Client: The target is a C-type lysozyme inhibitor domain-containing protein from Rhodobacterales, possibly just one domain of it: MTRAARSLILAAVAAVSVGAGLPAKAQSYATRTYLCDRGVEVPATYVVGPDYDLVVINVDGRQQTLVSEPSASGARYSWPSDGSVYVWWSKDDGATLLWKTPEGEVPVLTCIIP

The starting minibinder is: MSEKEDEFYRQLEQFFQQLIRQLEEQNRQATGPGAEEIRRQNEGFIAFLREQVEYDREERRRQ

Here is the predicted structure of the unmutated complex.
């Protein structure tokens, strides 16, 4: 996870700075609440960090912290595990919660920003 | 918990703690116009980060 294409600070975290330009990264966080299938609401908090990005979501009454990983399209977050885990994939105003097992990934929730 | 997962929890806590320290330093240095808004935003972020640290520590003990 080297510094490459940026994920931008979408939730208007404004900083007033006296100095010149900022270093290569600006840390921020933003919470978006998605409306998903069956009326399920998923609050998702995106954290832009110094080395990598995270998302924290609440699903099934449990908080999941997922770490960015390379993706050809959109932003993909998962957890390193040898078992079954959630994957959060977001693009534009949509997101998909996937359940990843050794057999593959299946969609669990399809979500939009209302 | 595998060695890979245990290392990941350690790195995650370091990530959160480093970010908290950076925000606390920004709060100490913020002066002039806009400083109160910066501190308010940073205090919300710090509170969120501390909640994550506590949650992860509990998950780590449960596993």
């Amino acid at each position: 996870m080297t510094r490459a294409a940026r994920s931008l600070i979408l939730a208007a975290v404004a900083a007033v700075s006296v100095g010149a330009g900022l270093p290569a990264k600006a840390q921020s966080y933003a919470t978006r609440t998605y409306l998903c299938d069956r009326g399920v609401e998923v609050p998702a908090t995106y954290v832009v960090g110094p080395d990598y990005d995270l998302v924290v979501i609440n699903v099934d009454g449990r908080q999941q912290t997922l770490v960015s990983e390379p993706s050809a399209s959109g932003a993909r977050y998962s957890w390193p595990s040898d078992g079954s885990v959630y994957v959060w994939w977001s693009k534009d105003d949509g997101a998909t919660l996937l359940w990843k097992t050794p057999e593959g990934e299946v969609p669990v929730l399809t979500c939009i920003i209302p | 918990m595998s060695e890979k997962e245990d290392e990941f929890y350690r790195q995650l806590e370091q990530f959160f703690q480093q970010l908290i320290r950076q925000l606390e330093e920004q709060n100490r240095q913020a002066t002039g116009p806009g400083a109160e808004e910066i501190r308010r935003q940073n205090e919300g972020f710090i509170a969120f980060l501390r909640e994550q640290v506590e949650y992860d520590r509990e998950e780590r003990r449960r596993q």

How does it sit?

Consultant: Two helices lie against the target's strands and loops. On the first, F8 and Y9 meet target W79, L12 meets target T65, and F15, F16, Q18 and L19 cover a patch including target Q27, V47, P50, Y52 and L54. On the second, F45 and F48 rest against target Y29 and V47, Q52 and Y55 reach target Q63, and E59 forms a salt bridge with target R62. All structures and binding effects here are predictions and may be mistaken.

Client: What does L to M at position 19 do?

Consultant: Computed binding is essentially unchanged. Leucine touches target Q27, while the longer methionine also reaches V47, G49 and P50. The extra contact brings no evident benefit, so the mutation is not kept.

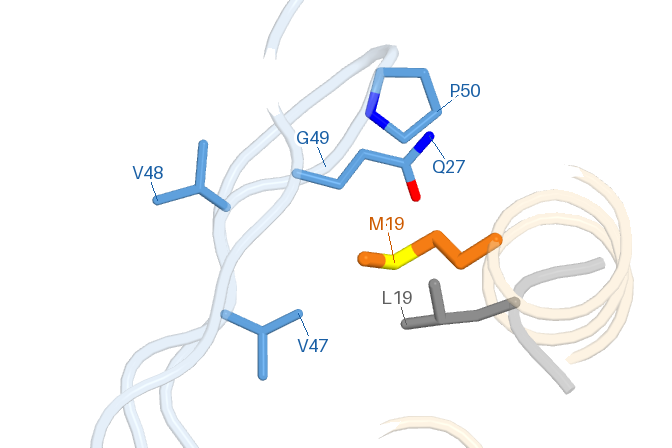
L to M at binder position 19, with the old side chain gray, the new one orange, and target Q27, V47, G49 and P50 blue. Throughout, dashed lines are the polar contacts of just the one model drawn; the discussion ignores those that don't recur across predictions.

Client: And F to S at position 15?

Consultant: The predicted effect is negative. Phenylalanine spans target V47, G49, P50, Y52 and L54, and with serine the binder has no reliable placement. Losing that broad nonpolar contact probably leaves this design short of support. F15 stays.

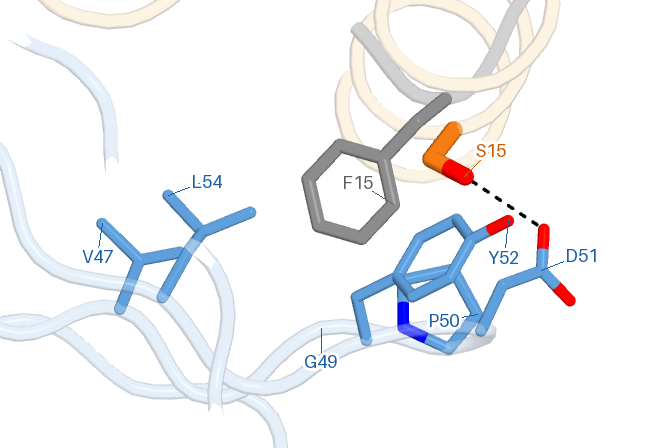
F to S at position 15, beside target V47, P50, Y52 and L54.

Client: What about E to I at position 5?

Consultant: Computed binding goes down, and the mutation is dropped. The glutamate only grazes target W79, yet with isoleucine the pose becomes uncertain. So faint a contact does not explain the result.

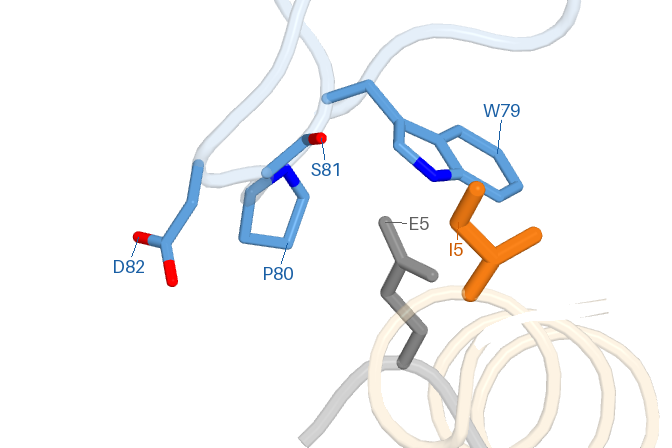
E to I at position 5, near target W79 and P80.

Client: Suppose a trial combines L to D at position 12, Q to Y at position 52 and E to D at position 59?

Consultant: The predicted effect is strongly negative, and none is kept. The original residues respectively touch target T65, hydrogen-bond to Q63 and pair with R62; afterwards, no dependable pose emerges. A charge replacing leucine, a bulky ring or a shortened acid could each be responsible.

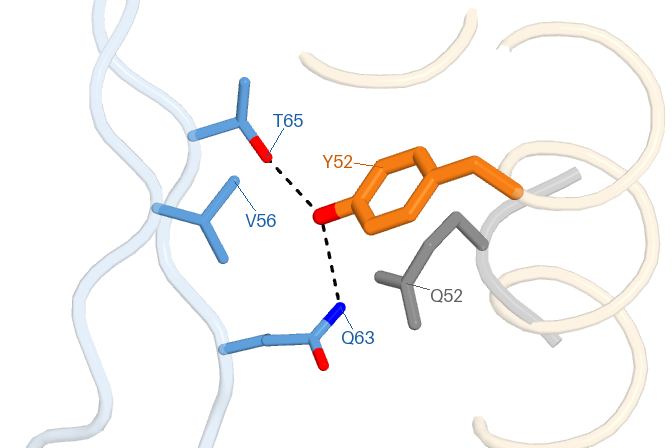
Q to Y at position 52, with target V56, Q63 and T65.

Client: How does F to V at position 48 fare?

Consultant: Computed binding goes down sharply. The ring lies across target Y29, T45, V47 and V56, and with valine the binding arrangement is uncertain. Valine is also hydrophobic but presumably too small to cover that surface, so F48 stays.

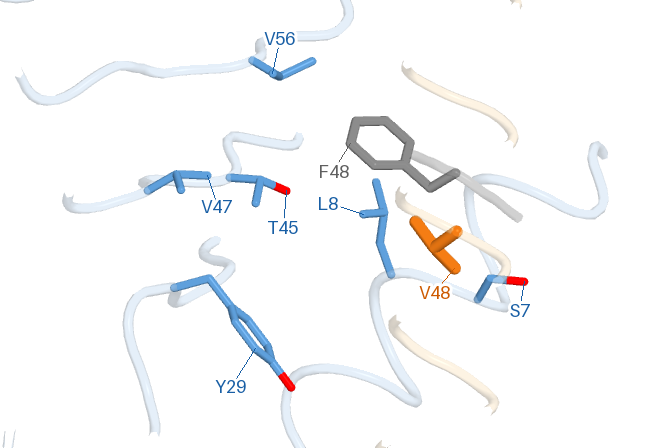
F to V at position 48, facing target Y29, T45, V47 and V56.

Client: And Q to R at position 18?

Consultant: The predicted effect is positive. Arginine retains glutamine's contact with target P50 and adds a salt bridge to D51. A long, positive side chain appears to suit this acidic spot on the loop. This becomes the working design.

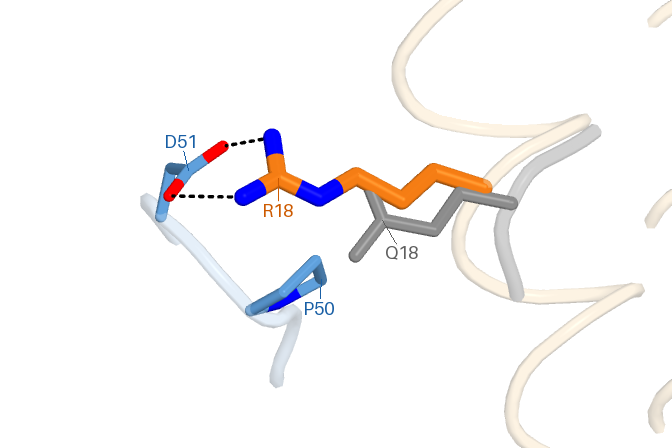
Q to R at position 18, beside target P50 and D51.

Client: What of Q to K at position 11, F to S at position 15 and Y to H at position 55?

Consultant: Computed binding goes up, and all three are carried forward. S15 gives up the ring's broad coverage but hydrogen-bonds to target D51 and touches Y52. Position 11 still only brushes target Y52, and position 55 still rests against target Q63. Elsewhere, binder F8 and L12 gain contact with target Y52, L12 leaves target T65, and binder E5 hydrogen-bonds to target W79.

Serine alone was unfavorable earlier, so its setting seems to matter. With R18 present, the first helix may settle differently against the loop, but no single mutation can take the credit.

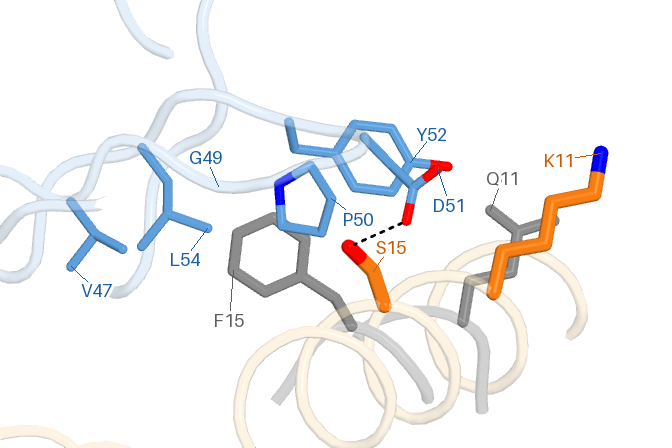
F to S at position 15 and Q to K at position 11, with target P50, D51, Y52 and L54.

Client: What happens with Q to K at position 41, H to R at position 55 and D to W at position 56?

Consultant: The predicted effect is negative, so the working design stands. Position 41 remains at the fringe of target Y29. R55 adds hydrogen bonds to target T65 and the backbone of Q63, and W56 hydrogen-bonds and nestles against T65, which aspartate only skims. Binder Q22 loses a hydrogen bond to target Q27, but the contacts give no clear explanation.

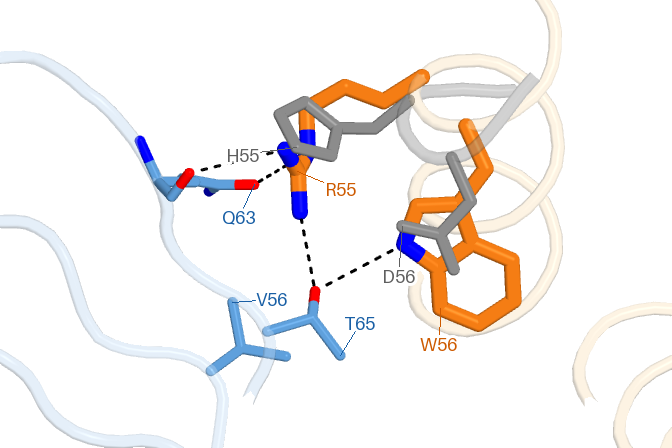
H to R at position 55 and D to W at position 56, near target V56, Q63 and T65.

Client: What does L to M at position 19 do in the current working design?

Consultant: Here computed binding goes up, and M19 is kept. Leucine touches target Q27 and P50; methionine adds G49, and binder Q22 comes to rest against Q27. The same mutation was neutral beside F15, so perhaps the flexible side chain is more useful with a small serine one helical turn away.

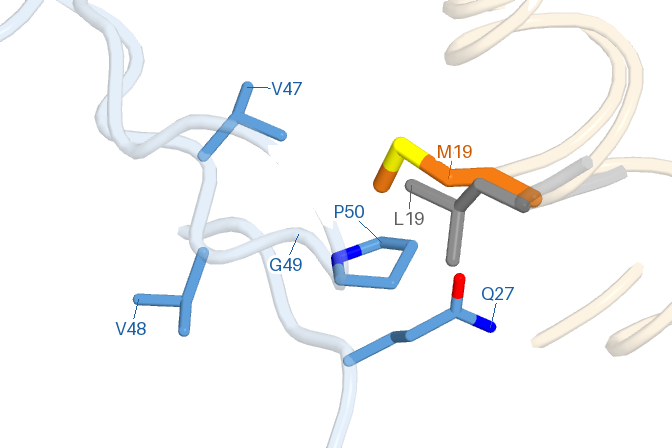
L to M at position 19, with target Q27, V47, G49 and P50.

Client: And Y to S at position 9, L to A at position 23 and Q to P at position 26?

Consultant: The predicted effect is negative by a large margin, and all are discarded. Tyrosine lies against target W79, which serine hardly reaches, and positions 23 and 26 lose their faint contact with target Q27. Lost aromatic contact could matter, as could a proline disturbing the helix, but this trial cannot separate them.

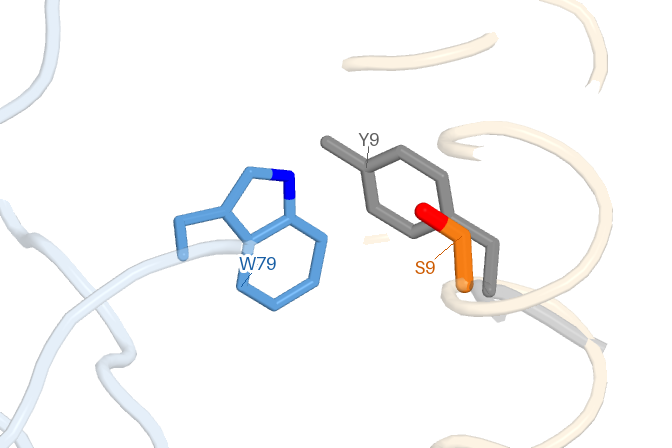
Y to S at position 9, beside target W79.

Client: How about F to L at position 8, Q to S at position 22 and Q to E at position 41?

Consultant: Together their predicted effect is positive, and they join the working design. Leucine meets the same target residues as phenylalanine, namely Y52, V67, W79 and P80, so a ring seems unnecessary there. S22 keeps the hydrogen bond to target Q27 with less surrounding contact, and E41 stays peripheral to target Y29. Binder K11 now leans on target Y52, and binder D56 hydrogen-bonds to target T65. Which mutation helps is unresolved.

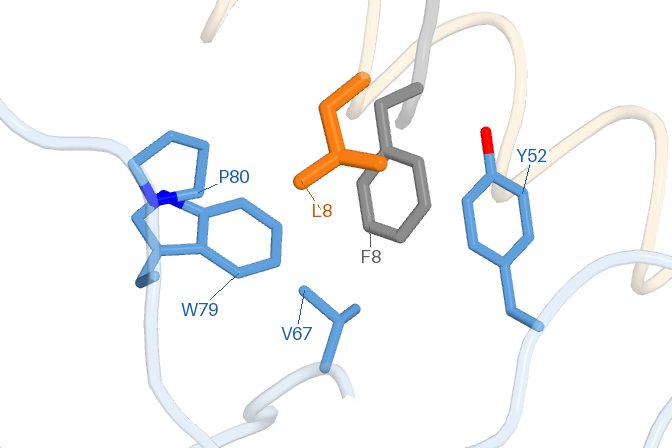
F to L at position 8, among target Y52, V67, W79 and P80.

Client: What about Q to V at position 52?

Consultant: Computed binding goes up, and valine is adopted. It keeps glutamine's contact with target V56 and gives up the hydrogen bond to target Q63, which binder E51 now supplies. Binder M19 also trades target G49 for V47. A compact nonpolar side chain plausibly suits V56 while a neighbor handles the polar partner.

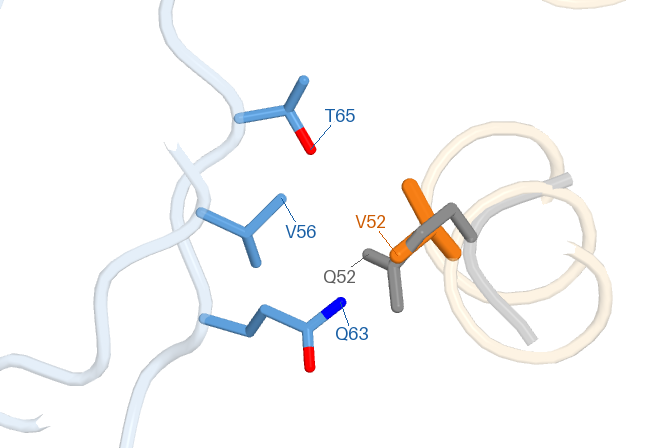
Q to V at position 52, with target V56, Q63 and T65.

Client: And E to P at position 59?

Consultant: Computed binding goes down a long way, so E59 stays. The salt bridge to target R62 disappears, and proline makes no lasting contact. Proline also lacks the backbone NH that a helix uses, so both charge and shape may contribute.

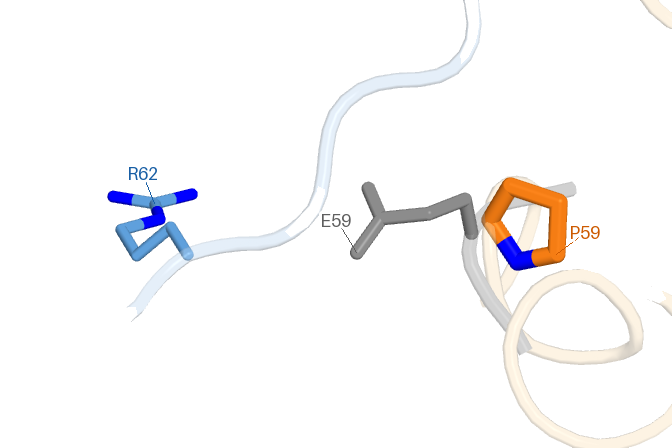
E to P at position 59, near target R62.

Client: What does V to Y at position 52 give?

Consultant: A strongly negative predicted effect. The tyrosine keeps contact with target V56 and adds contact and a hydrogen bond with T65. However, binder E51 and D56 lose their hydrogen bonds to target Q63 and T65. The ring probably crowds this area, consistent with the earlier combination containing it. Valine remains.

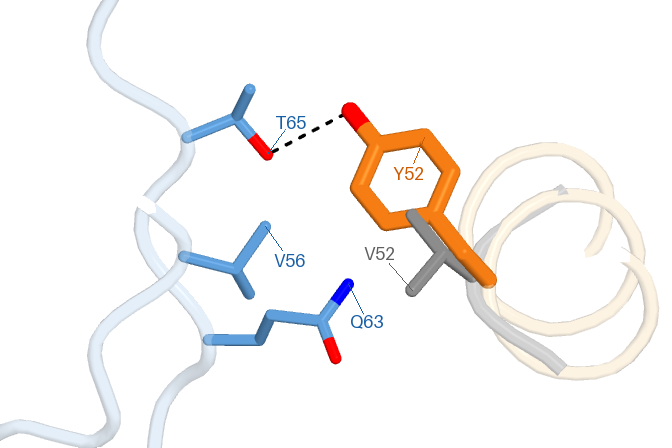
V to Y at position 52, with the old binder laid onto the new pose, beside target V56, Q63 and T65.

Client: How does Q to R at position 26 turn out?

Consultant: The predicted effect is about neutral, and the mutation is not kept. Glutamine skims target Q27, and arginine skims A24 and Q27. Neither seems close enough to contribute much.

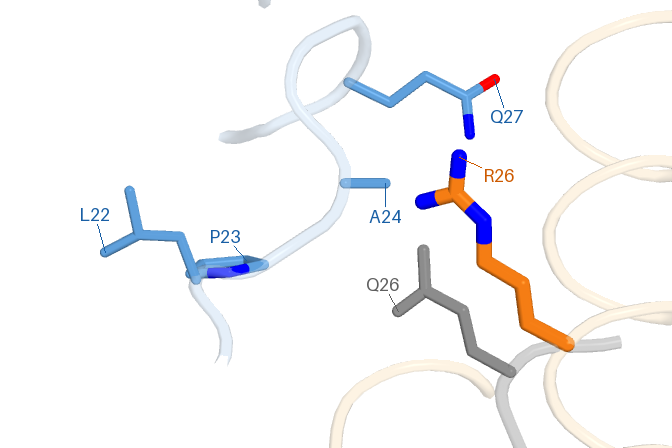
Q to R at position 26, near target A24 and Q27.

Client: And L to S at position 12?

Consultant: Computed binding goes down steeply, so leucine stays. It touches target Y52 and W79, whereas serine meets only L54. Binder S15 loses its hydrogen bond to target D51 and contact with Y52, and binder S22 loses its bond to target Q27, though binder H55 gains one to target Q63. Leucine likely seats the first helix, which also fits the earlier result with aspartate among the mutations.

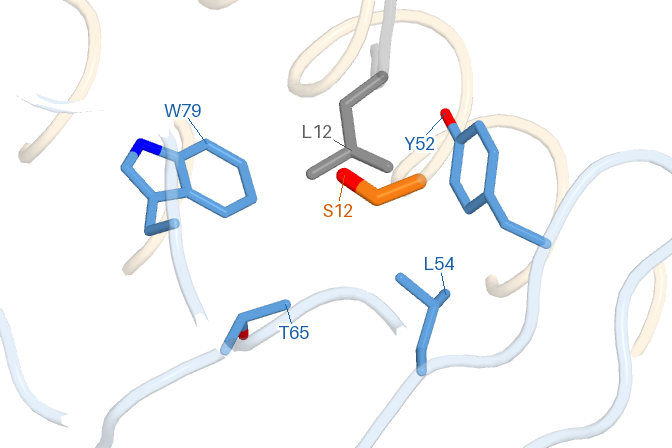
L to S at position 12, among target Y52, L54, T65 and W79.

Client: Which design is best overall?

Consultant: The working design from the Q to V mutation at position 52. Its computed binding is far above the start's, and its modelled interface is confident: MSEKEDELYRKLEQSFQRMIRSLEEQNRQATGPGAEEIRRENEGFIAFLREVVEHDREERRRQ

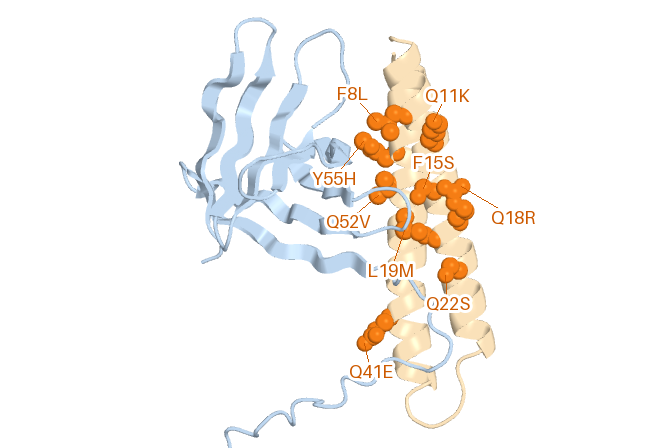
The final complex, with the target pale blue, the binder pale orange and side chains that differ from the start as orange spheres.

Client: So what does this target want from a binder?

Consultant: The predictions favor a nonpolar center with polar partners around it. That means a large ring at binder position 48 over target Y29, T45, V47 and V56, leucine at 12 against target Y52 and W79, and compact valine at 52 against target V56. Binder L8, Y9, F16 and F45 complete that surface, though none is tested alone.

Around it, they favor arginine at 18 for target D51 and glutamate at 59 for target R62. Serine at 15 and methionine at 19 suit the loop around target P50, but only alongside the other mutations.

They argue against shrinking position 48, polar residues at 12, tyrosine at 52, isoleucine at 5 and proline at 59. Extra contacts alone do not reliably raise computed binding, especially when they displace a neighbor's hydrogen bonds.